The target is a putative Activator of Hsp90 ATPase 1 family protein from Rhizobium: MNSDQLHTLVPSEIRMVRVFAATPEVIFKAWTDPEIMVEWMGPKGFRCVPDKLELRVGGAHRACLISPDGENHWVAGRYLEIDPPSRLRFTHHWEQSDGGISPETIVTVDLVALGGSTEMTFHQGPFSSEASRDGHTGGWQQTFERLALLLERQIEKDR

The starting design is a 68-residue minibinder: MKIDIDKLSKEELKEILKEGQRRWQDKYGYPPLEENMEKVAEFIAEVYAEENGWDKEELFEKFKKLLE

This is the structural model for those sequences.
Amino acid sequence: MNSDQLHTLVPSEIRMVRVFAATPEVIFKAWTDPEIMVEWMGPKGFRCVPDKLELRVGGAHRACLISPDGENHWVAGRYLEIDPPSRLRFTHHWEQSDGGISPETIVTVDLVALGGSTEMTFHQGPFSSEASRDGHTGGWQQTFERLALLLERQIEKDR
Amino acid sequence: MKIDIDKLSKEELKEILKEGQRRWQDKYGYPPLEENMEKVAEFIAEVYAEENGWDKEELFEKFKKLLE
């Protein structure tokens, strides 16, 4: 092993790739318009209540994800990069009842057109633990299923 | 002085489940998913039974009744 420890531990990260039946502009708006966000943001059974969505670099985002049993889970952060329709980057943490926050991560959403569809690459990290990464993975998987269903309903409605 | 588990009210059990869900989130990094609520309740029962000197299985059964 080299004396400078070139084989240091790599932080845990999420990388997910999904194709959605919508344009990058539609998906970008779903991430950034609170009226649309309420329809899909959060795991199955959660209700999203946006508080802040100041869509500018350095602007705050904050929402409550209300669990099926009525418990509030506040998520917040700040926008780092806003490049419609292709890229959104923001910080992400959970507010805790004791006044603290979870370790901060960075979310990056990249949207690439595939004809009438979009390939979304979702990245989040670094996580402080594998358990935290895995919990977020499960949550985002369910959340993106809701986004897919929302987008399918919009296509049907527009016929 | 520890409270007898059999004297816990329905509302006190609900408060333990609410507080325990936050401890679940601290450990697993995300809010409890609806499909995992029985596993979440088992985790909460283990943590609170140990802290209070209660029987884990008895507390877990009480939680399962609340979740029905």

The target site spans strand residues (S67, G70 to H73, W94, E95), loop residues (including P43, F46, D69, Q96 and S97) and a helical stretch from A131 to Q142. Every structure and binding outcome here is computed, not measured. Each trial makes substitutions in the best binder so far, called the incumbent.

Problem 1. Binder E34, in helix 2, rests against target P68. Is the E34D variant predicted to bind more strongly?

Solution. No, it appears comparable, so the incumbent stays. The shorter aspartate only grazes P68, suggesting that this contact contributes little.

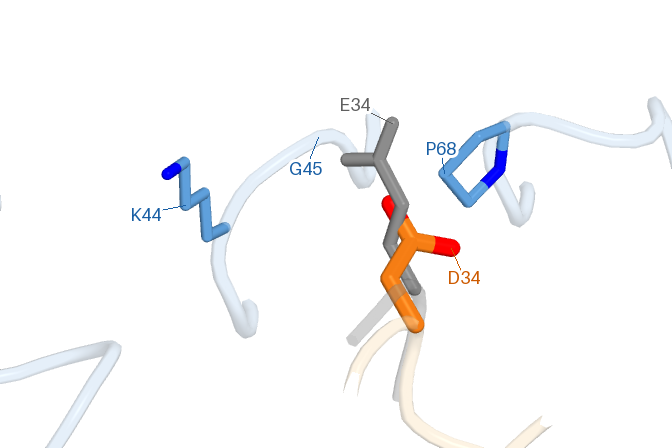
E34D near target K44, G45 and P68, with the old side chain gray, the new one orange and target residues blue. Dashes in these pictures mark polar contacts in a single prediction; the discussion ignores those that don't recur across predictions.

Problem 2. Binder E35, in helix 2, hydrogen-bonds to target Q142. Evaluate how E35Y affects predicted binding.

Solution. It probably underperforms the incumbent. The variant cannot be placed reliably on the target. A bulky ring may be unable to reproduce the glutamate's hydrogen bond.

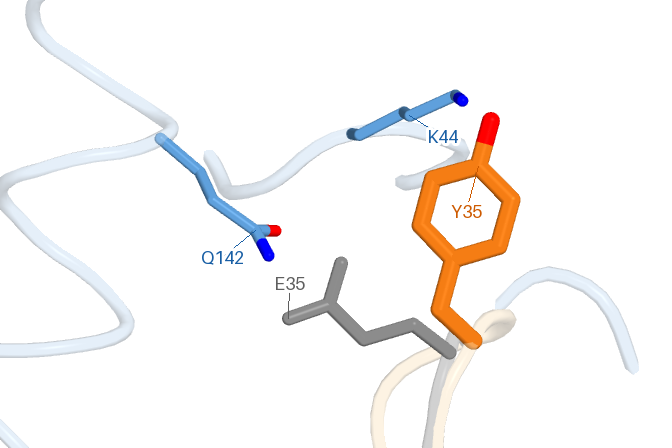
E35Y, laid onto the earlier design's pose, near target K44 and Q142.

Problem 3. Binder R22, in helix 1, forms a salt bridge with target E71. In the binder's loop, Y30 contacts target P43, W94, G135, H136 and G139, while L33 meets P43 and Q142. True or false: R22Q with Y30I and L33H is predicted to outperform the incumbent.

Solution. False, it would likely underperform, and no dependable binding mode emerges. Losing the charge pair, the aromatic ring or the leucine's packing could each be responsible.

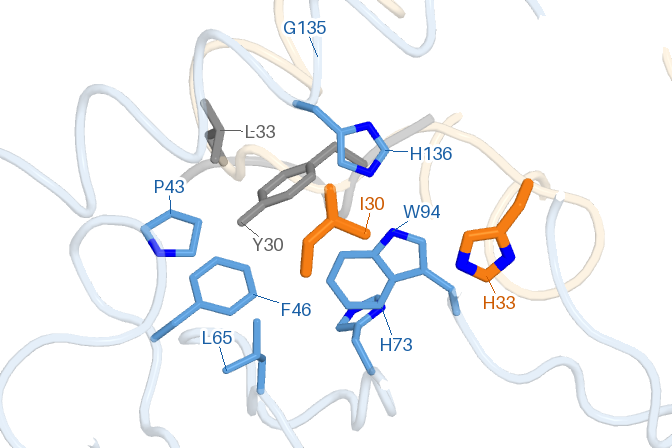
Y30I and L33H near target P43, H73, W94 and H136.

Problem 4. Between binder Y30 and L33, which both contact target P43, lies P32, which just brushes target F46 and H73. Do Y30E, P32L and L33I together damage the interface?

Solution. Yes, predicted binding suffers, and the docking becomes uncertain. Putting a charge on a packing surface or loosening the loop by removing a proline might explain it, but neither is tested alone.

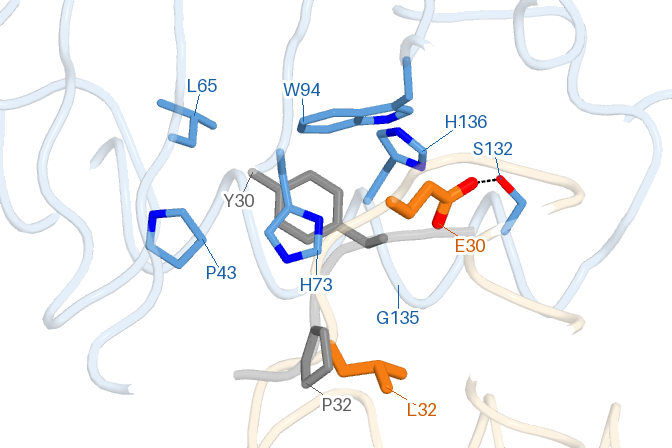
Y30E and P32L near target P43, H73, W94 and H136.

Problem 5. Binder R22, E34 and E35 meet target E71, P68 and Q142, respectively. Is the R22P, E34Q and E35L variant predicted to bind more strongly?

Solution. No, it appears to bind more weakly, with no trustworthy placement. Proline cannot form the salt bridge and tends to break helices, and leucine's side chain cannot hydrogen-bond. Either could matter.

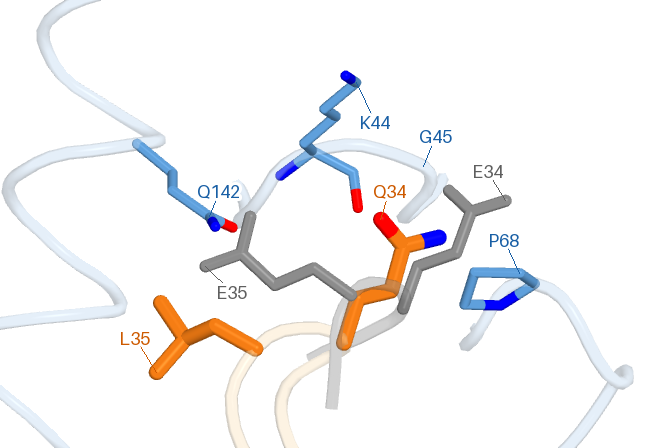
E34Q and E35L near target K44, P68 and Q142.

Problem 6. Binder Y28, at the end of helix 1, skims target A131, S132 and G135. Evaluate Y28I against the incumbent.

Solution. It probably matches the incumbent in the prediction and is not kept. I28 packs against A131 and hydrogen-bonds through its backbone to S132. Binder K18 gains a salt bridge to target E71 and binder D26 engages target Q96, but binder Q21 loses its hydrogen bond to target D69. These changes may offset one another.

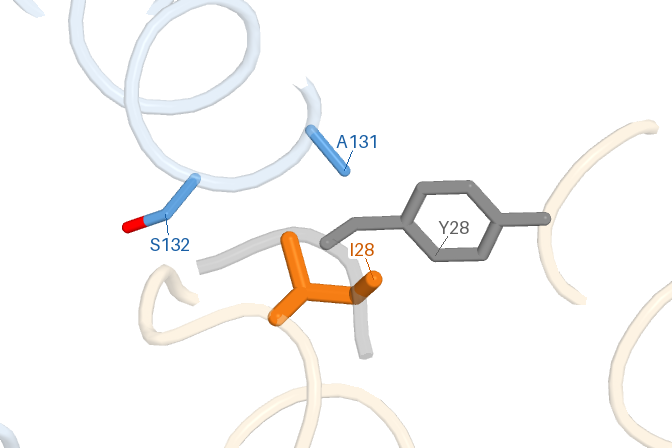
Y28I beside target A131 and S132.

Problem 7. Binder P31, in the loop, sits against target F46, H73 and W94, while binder Y28 lies near target A131 and binder E34 on target P68. True or false: Y28W with P31E and E34Y is predicted to outperform the incumbent.

Solution. False, it would likely underperform, and its position on the target is unresolved. A carboxylate among aromatic rings is a plausible culprit, though the added bulk at the other positions may contribute.

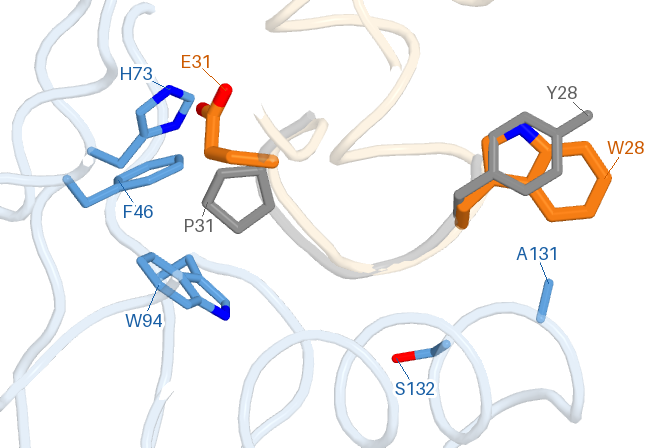
P31E and Y28W, laid onto the earlier design's pose, near target F46, H73, W94 and S132.

Problem 8. Binder W24, in helix 1, makes no persistent contact with the target. Can you tell whether W24F damages the interface?

Solution. It does not: predicted binding benefits, and this variant becomes the incumbent. F24 also stays clear of the target. However, binder K18 now reaches target G70, and binder Q25 gains target W94 and the E95 backbone, while binder Y30 gives up target P43, W94 and G139. The smaller ring may act indirectly, changing how helix 1 and the loop settle.

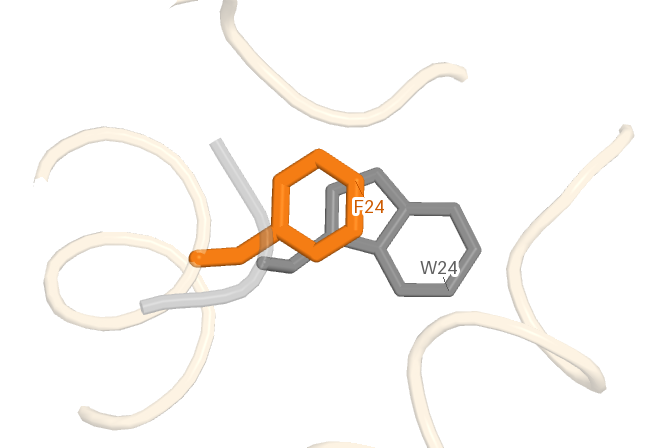
W24F, with no target residue close enough to draw.

Problem 9. Binder K18, in helix 1, lies against target G70 and E71. Binder R22 pairs with target E71 and hydrogen-bonds to the N72 backbone, and binder L33 covers target P43, G138 and G139. Is the K18N, R22N and L33N variant predicted to bind more strongly?

Solution. No, it appears to bind far more weakly and cannot be docked convincingly. Short, neutral, polar asparagines probably replace neither the long cations near E71 nor the hydrophobic leucine.

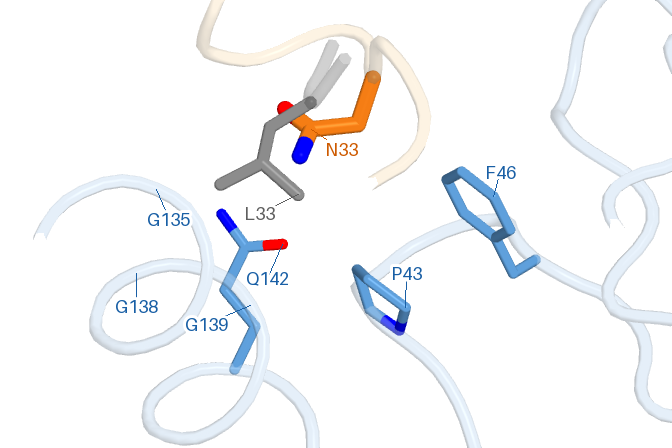
L33N near target P43, G138, G139 and Q142.

Problem 10. In helix 1, binder Q25 engages target H73, W94 and the E95 backbone, and binder D26 hydrogen-bonds with target Q96 and S97. Binder Y30 lies on target S132, G135 and H136. Evaluate Q25E with D26E and Y30L.

Solution. It is predicted to underperform the incumbent by a wide margin, with no reliable pose. E25 cannot donate a side-chain hydrogen bond, E26 may be too long for S97, and L30 lacks a flat ring. Their effects cannot be separated.

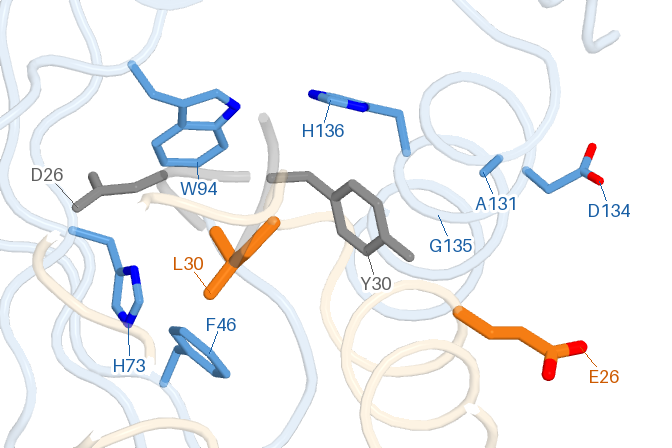
Y30L and D26E near target H73, W94, G135 and H136.

Problem 11. Binder Q25 contacts target H73, W94 and E95. In helix 2, binder E34 now sits near the like-charged target D69, and binder F43 has no lasting target contact. True or false: Q25R with E34K and F43E is predicted to outperform the incumbent.

Solution. True, and by a large margin, so all three substitutions are carried forward. R25 keeps the glutamine's contacts and adds a hydrogen bond to target S97. Binder Q21 gains one to target H73, and binder D26 packs against target Q96. Neither K34 nor E43 steadily touches the target. Arginine's reach and relief of the repulsion from D69 may both help, but no substitution is isolated.

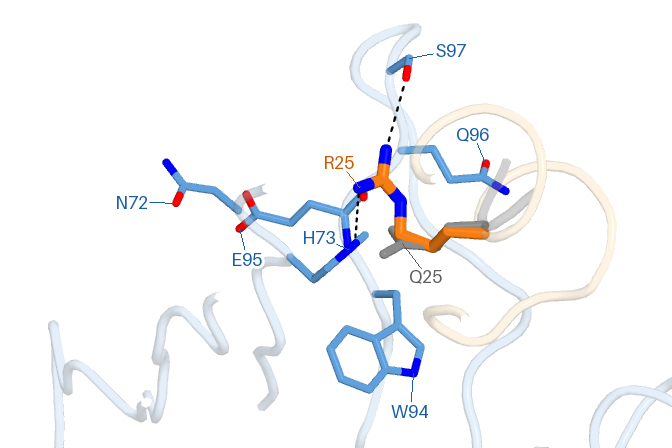
Q25R among target H73, W94, E95 and S97.

Problem 12. Binder P31 now nestles against target H73 and W94. Does P31T damage the interface?

Solution. Yes, predicted binding suffers badly, and the placement becomes unreliable. Proline probably both stiffens the loop and offers a compact, nonpolar ring to these aromatic residues.

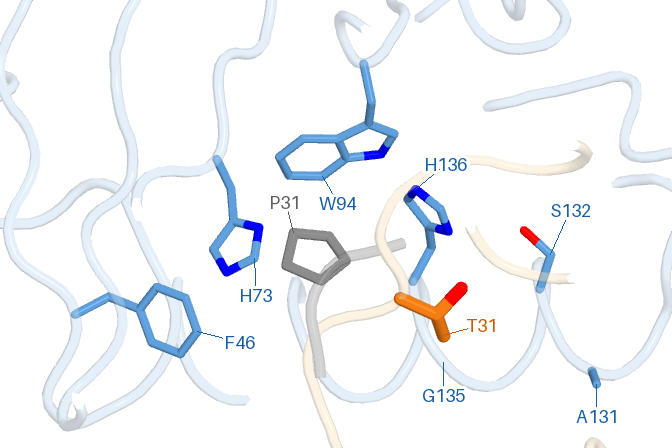
P31T near target F46, H73 and W94.

Problem 13. Binder K18 rests on target G70 and E71. Is the K18L variant predicted to bind more strongly?

Solution. No, it appears comparable, and lysine stays. L18 contacts target D69 and E71, suggesting that hydrocarbon packing serves here even without a positive charge.

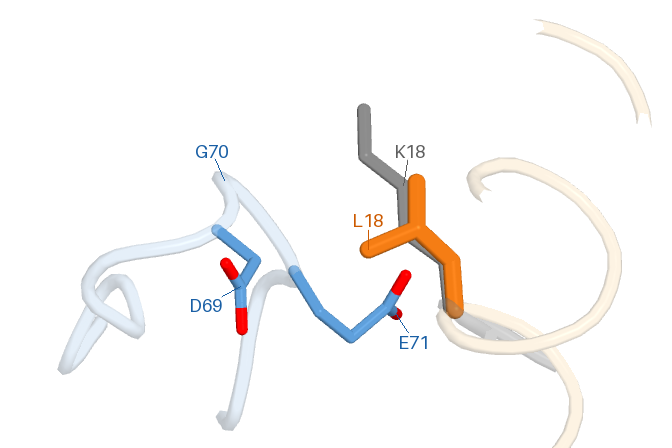
K18L beside target D69, G70 and E71.

Problem 14. Binder Q21, in helix 1, hydrogen-bonds to target S67, D69 and H73 and leans on E71. Evaluate how Q21Y affects predicted binding.

Solution. It probably underperforms the incumbent. Y21 merely packs against D69, and binder R25 loses target W94 and E95. New backbone hydrogen bonds from binder Y28 and G29 do not appear to compensate. The ring is probably too large for this polar niche.

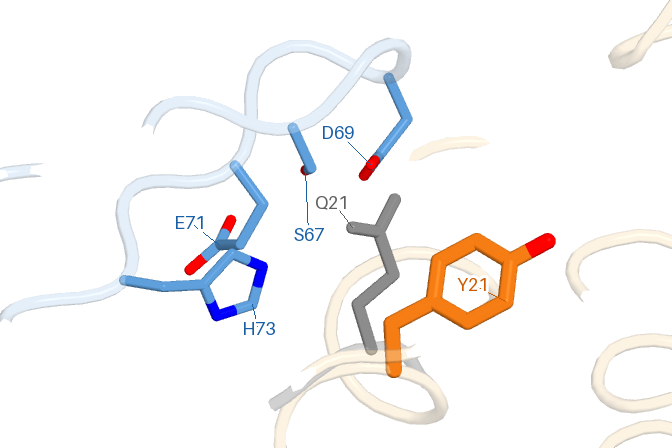
Q21Y near target S67, D69, E71 and H73.

Problem 15. Binder L33 lies over target P43, G138 and G139. True or false: L33E is predicted to outperform the incumbent.

Solution. False, it would likely underperform severely. E33 hydrogen-bonds to target Q142 but abandons the leucine's packing. A patch of proline and glycines presumably favors a nonpolar cover over a charge.

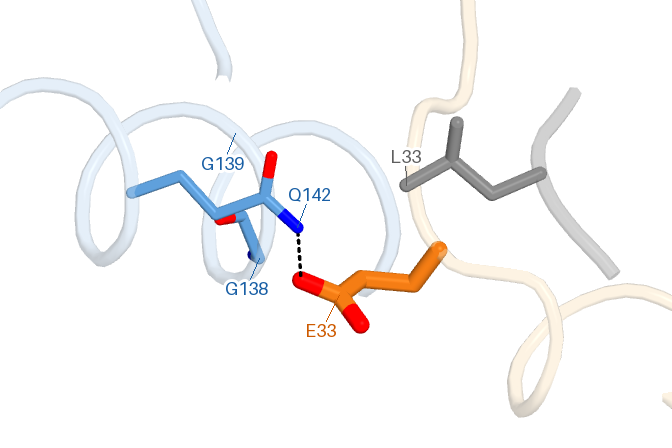
L33E near target G138, G139 and Q142, with the old binder laid onto the new pose.

Problem 16. Binder Q21 bonds to target S67, D69 and H73, binder Y30 lies on target S132, G135 and H136, and binder F60, in helix 3, has no steady partner on the target. Do Q21E, Y30F and F60L together damage the interface?

Solution. No, predicted binding holds about level, and the incumbent stays. E21 keeps the bonds to S67 and H73, although it brings a like charge close to D69. F30 retains the tyrosine's packing, so the hydroxyl seems dispensable. L60 remains out of contact, and binder K18 gains target D69.

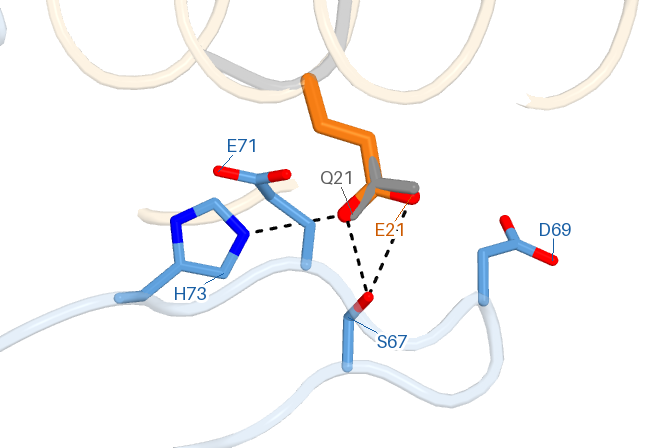
Q21E among target S67, D69, E71 and H73.

Problem 17. Binder Q21 bonds to target S67, D69 and H73, binder Y30 rests on the target helix, and binder K27, in helix 1, makes no stable contact. Is the Q21R, K27L and Y30F variant predicted to bind more strongly?

Solution. No, it appears to bind far more weakly. R21 forms a salt bridge with D69 but loses the bonds to S67 and H73, and binder R25 lets go of target W94 and E95. F30 packs as before and was tolerated in trial 16, so the long arginine is the likelier cause, though the noncontacting L27 is not ruled out.

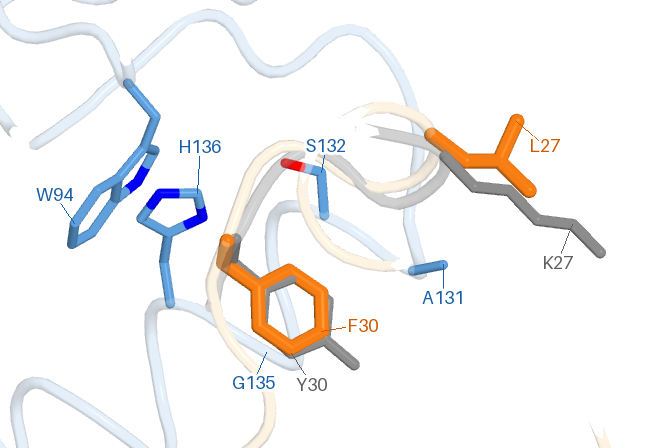
Y30F and K27L near target W94, S132, G135 and H136.

Problem 18. Binder Q21 sits among target S67, D69 and H73, binder P31 against target H73 and W94, and binder L33 over target P43, G138 and G139. Evaluate Q21R with P31F and L33Y.

Solution. It is predicted to underperform the incumbent greatly, and the binder shifts position. F31 reaches target L65 and W140, among others, Y33 spreads along the target helix, and R21 pairs with target E71. Binder K18 and R22 lose their packing on E71. The larger side chains may gain contacts by displacing helix 1.

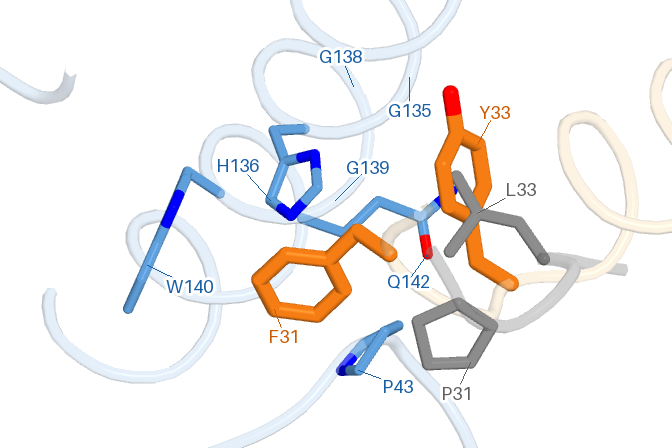
L33Y and P31F near target P43, H136, G139 and W140.

The best design overall comes from trial 11 and carries W24F, Q25R, E34K and F43E. Its modelled interface is confident, and it is predicted to bind far better than the starting design: MKIDIDKLSKEELKEILKEGQRRFRDKYGYPPLKENMEKVAEEIAEVYAEENGWDKEELFEKFKKLLE

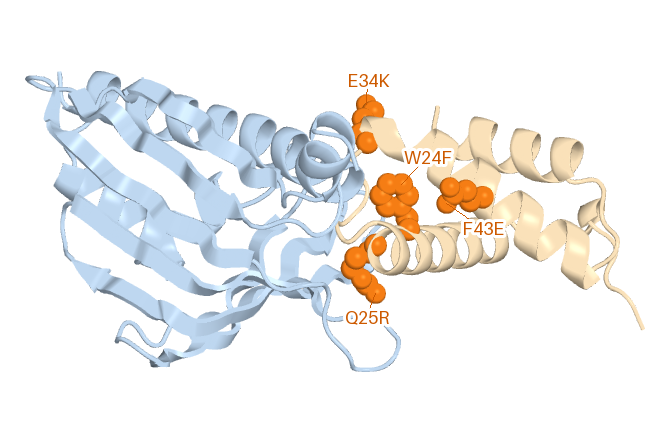
The final complex, with the target pale blue, the binder pale orange and side chains that differ from the start as orange spheres.

Along binder helix 1, the predictions favor a polar side chain of glutamine's size at 21, bonding to target S67 and H73, and arginine at 25, spanning target H73, W94, E95 and S97. Binder R22 pairs with target E71 and binder D26 bonds to target Q96 and S97, though neither was changed alone. Position 18 accepts lysine or leucine, and phenylalanine is preferred to tryptophan at 24, behind the interface.

In the binder's loop, they favor an aromatic ring at 30 against the target helix, proline at 31 against target H73 and W94, and leucine at 33 over target P43, G138 and G139. In helix 2, they favor glutamate at 35 for target Q142, and possibly no acid at 34, near target D69.

The predictions argue against bulky residues at 21 or 35, a negative charge at 33 and replacing the proline at 31. A new salt bridge or broader packing is not expected to help if it disrupts the hydrogen bonds of helix 1.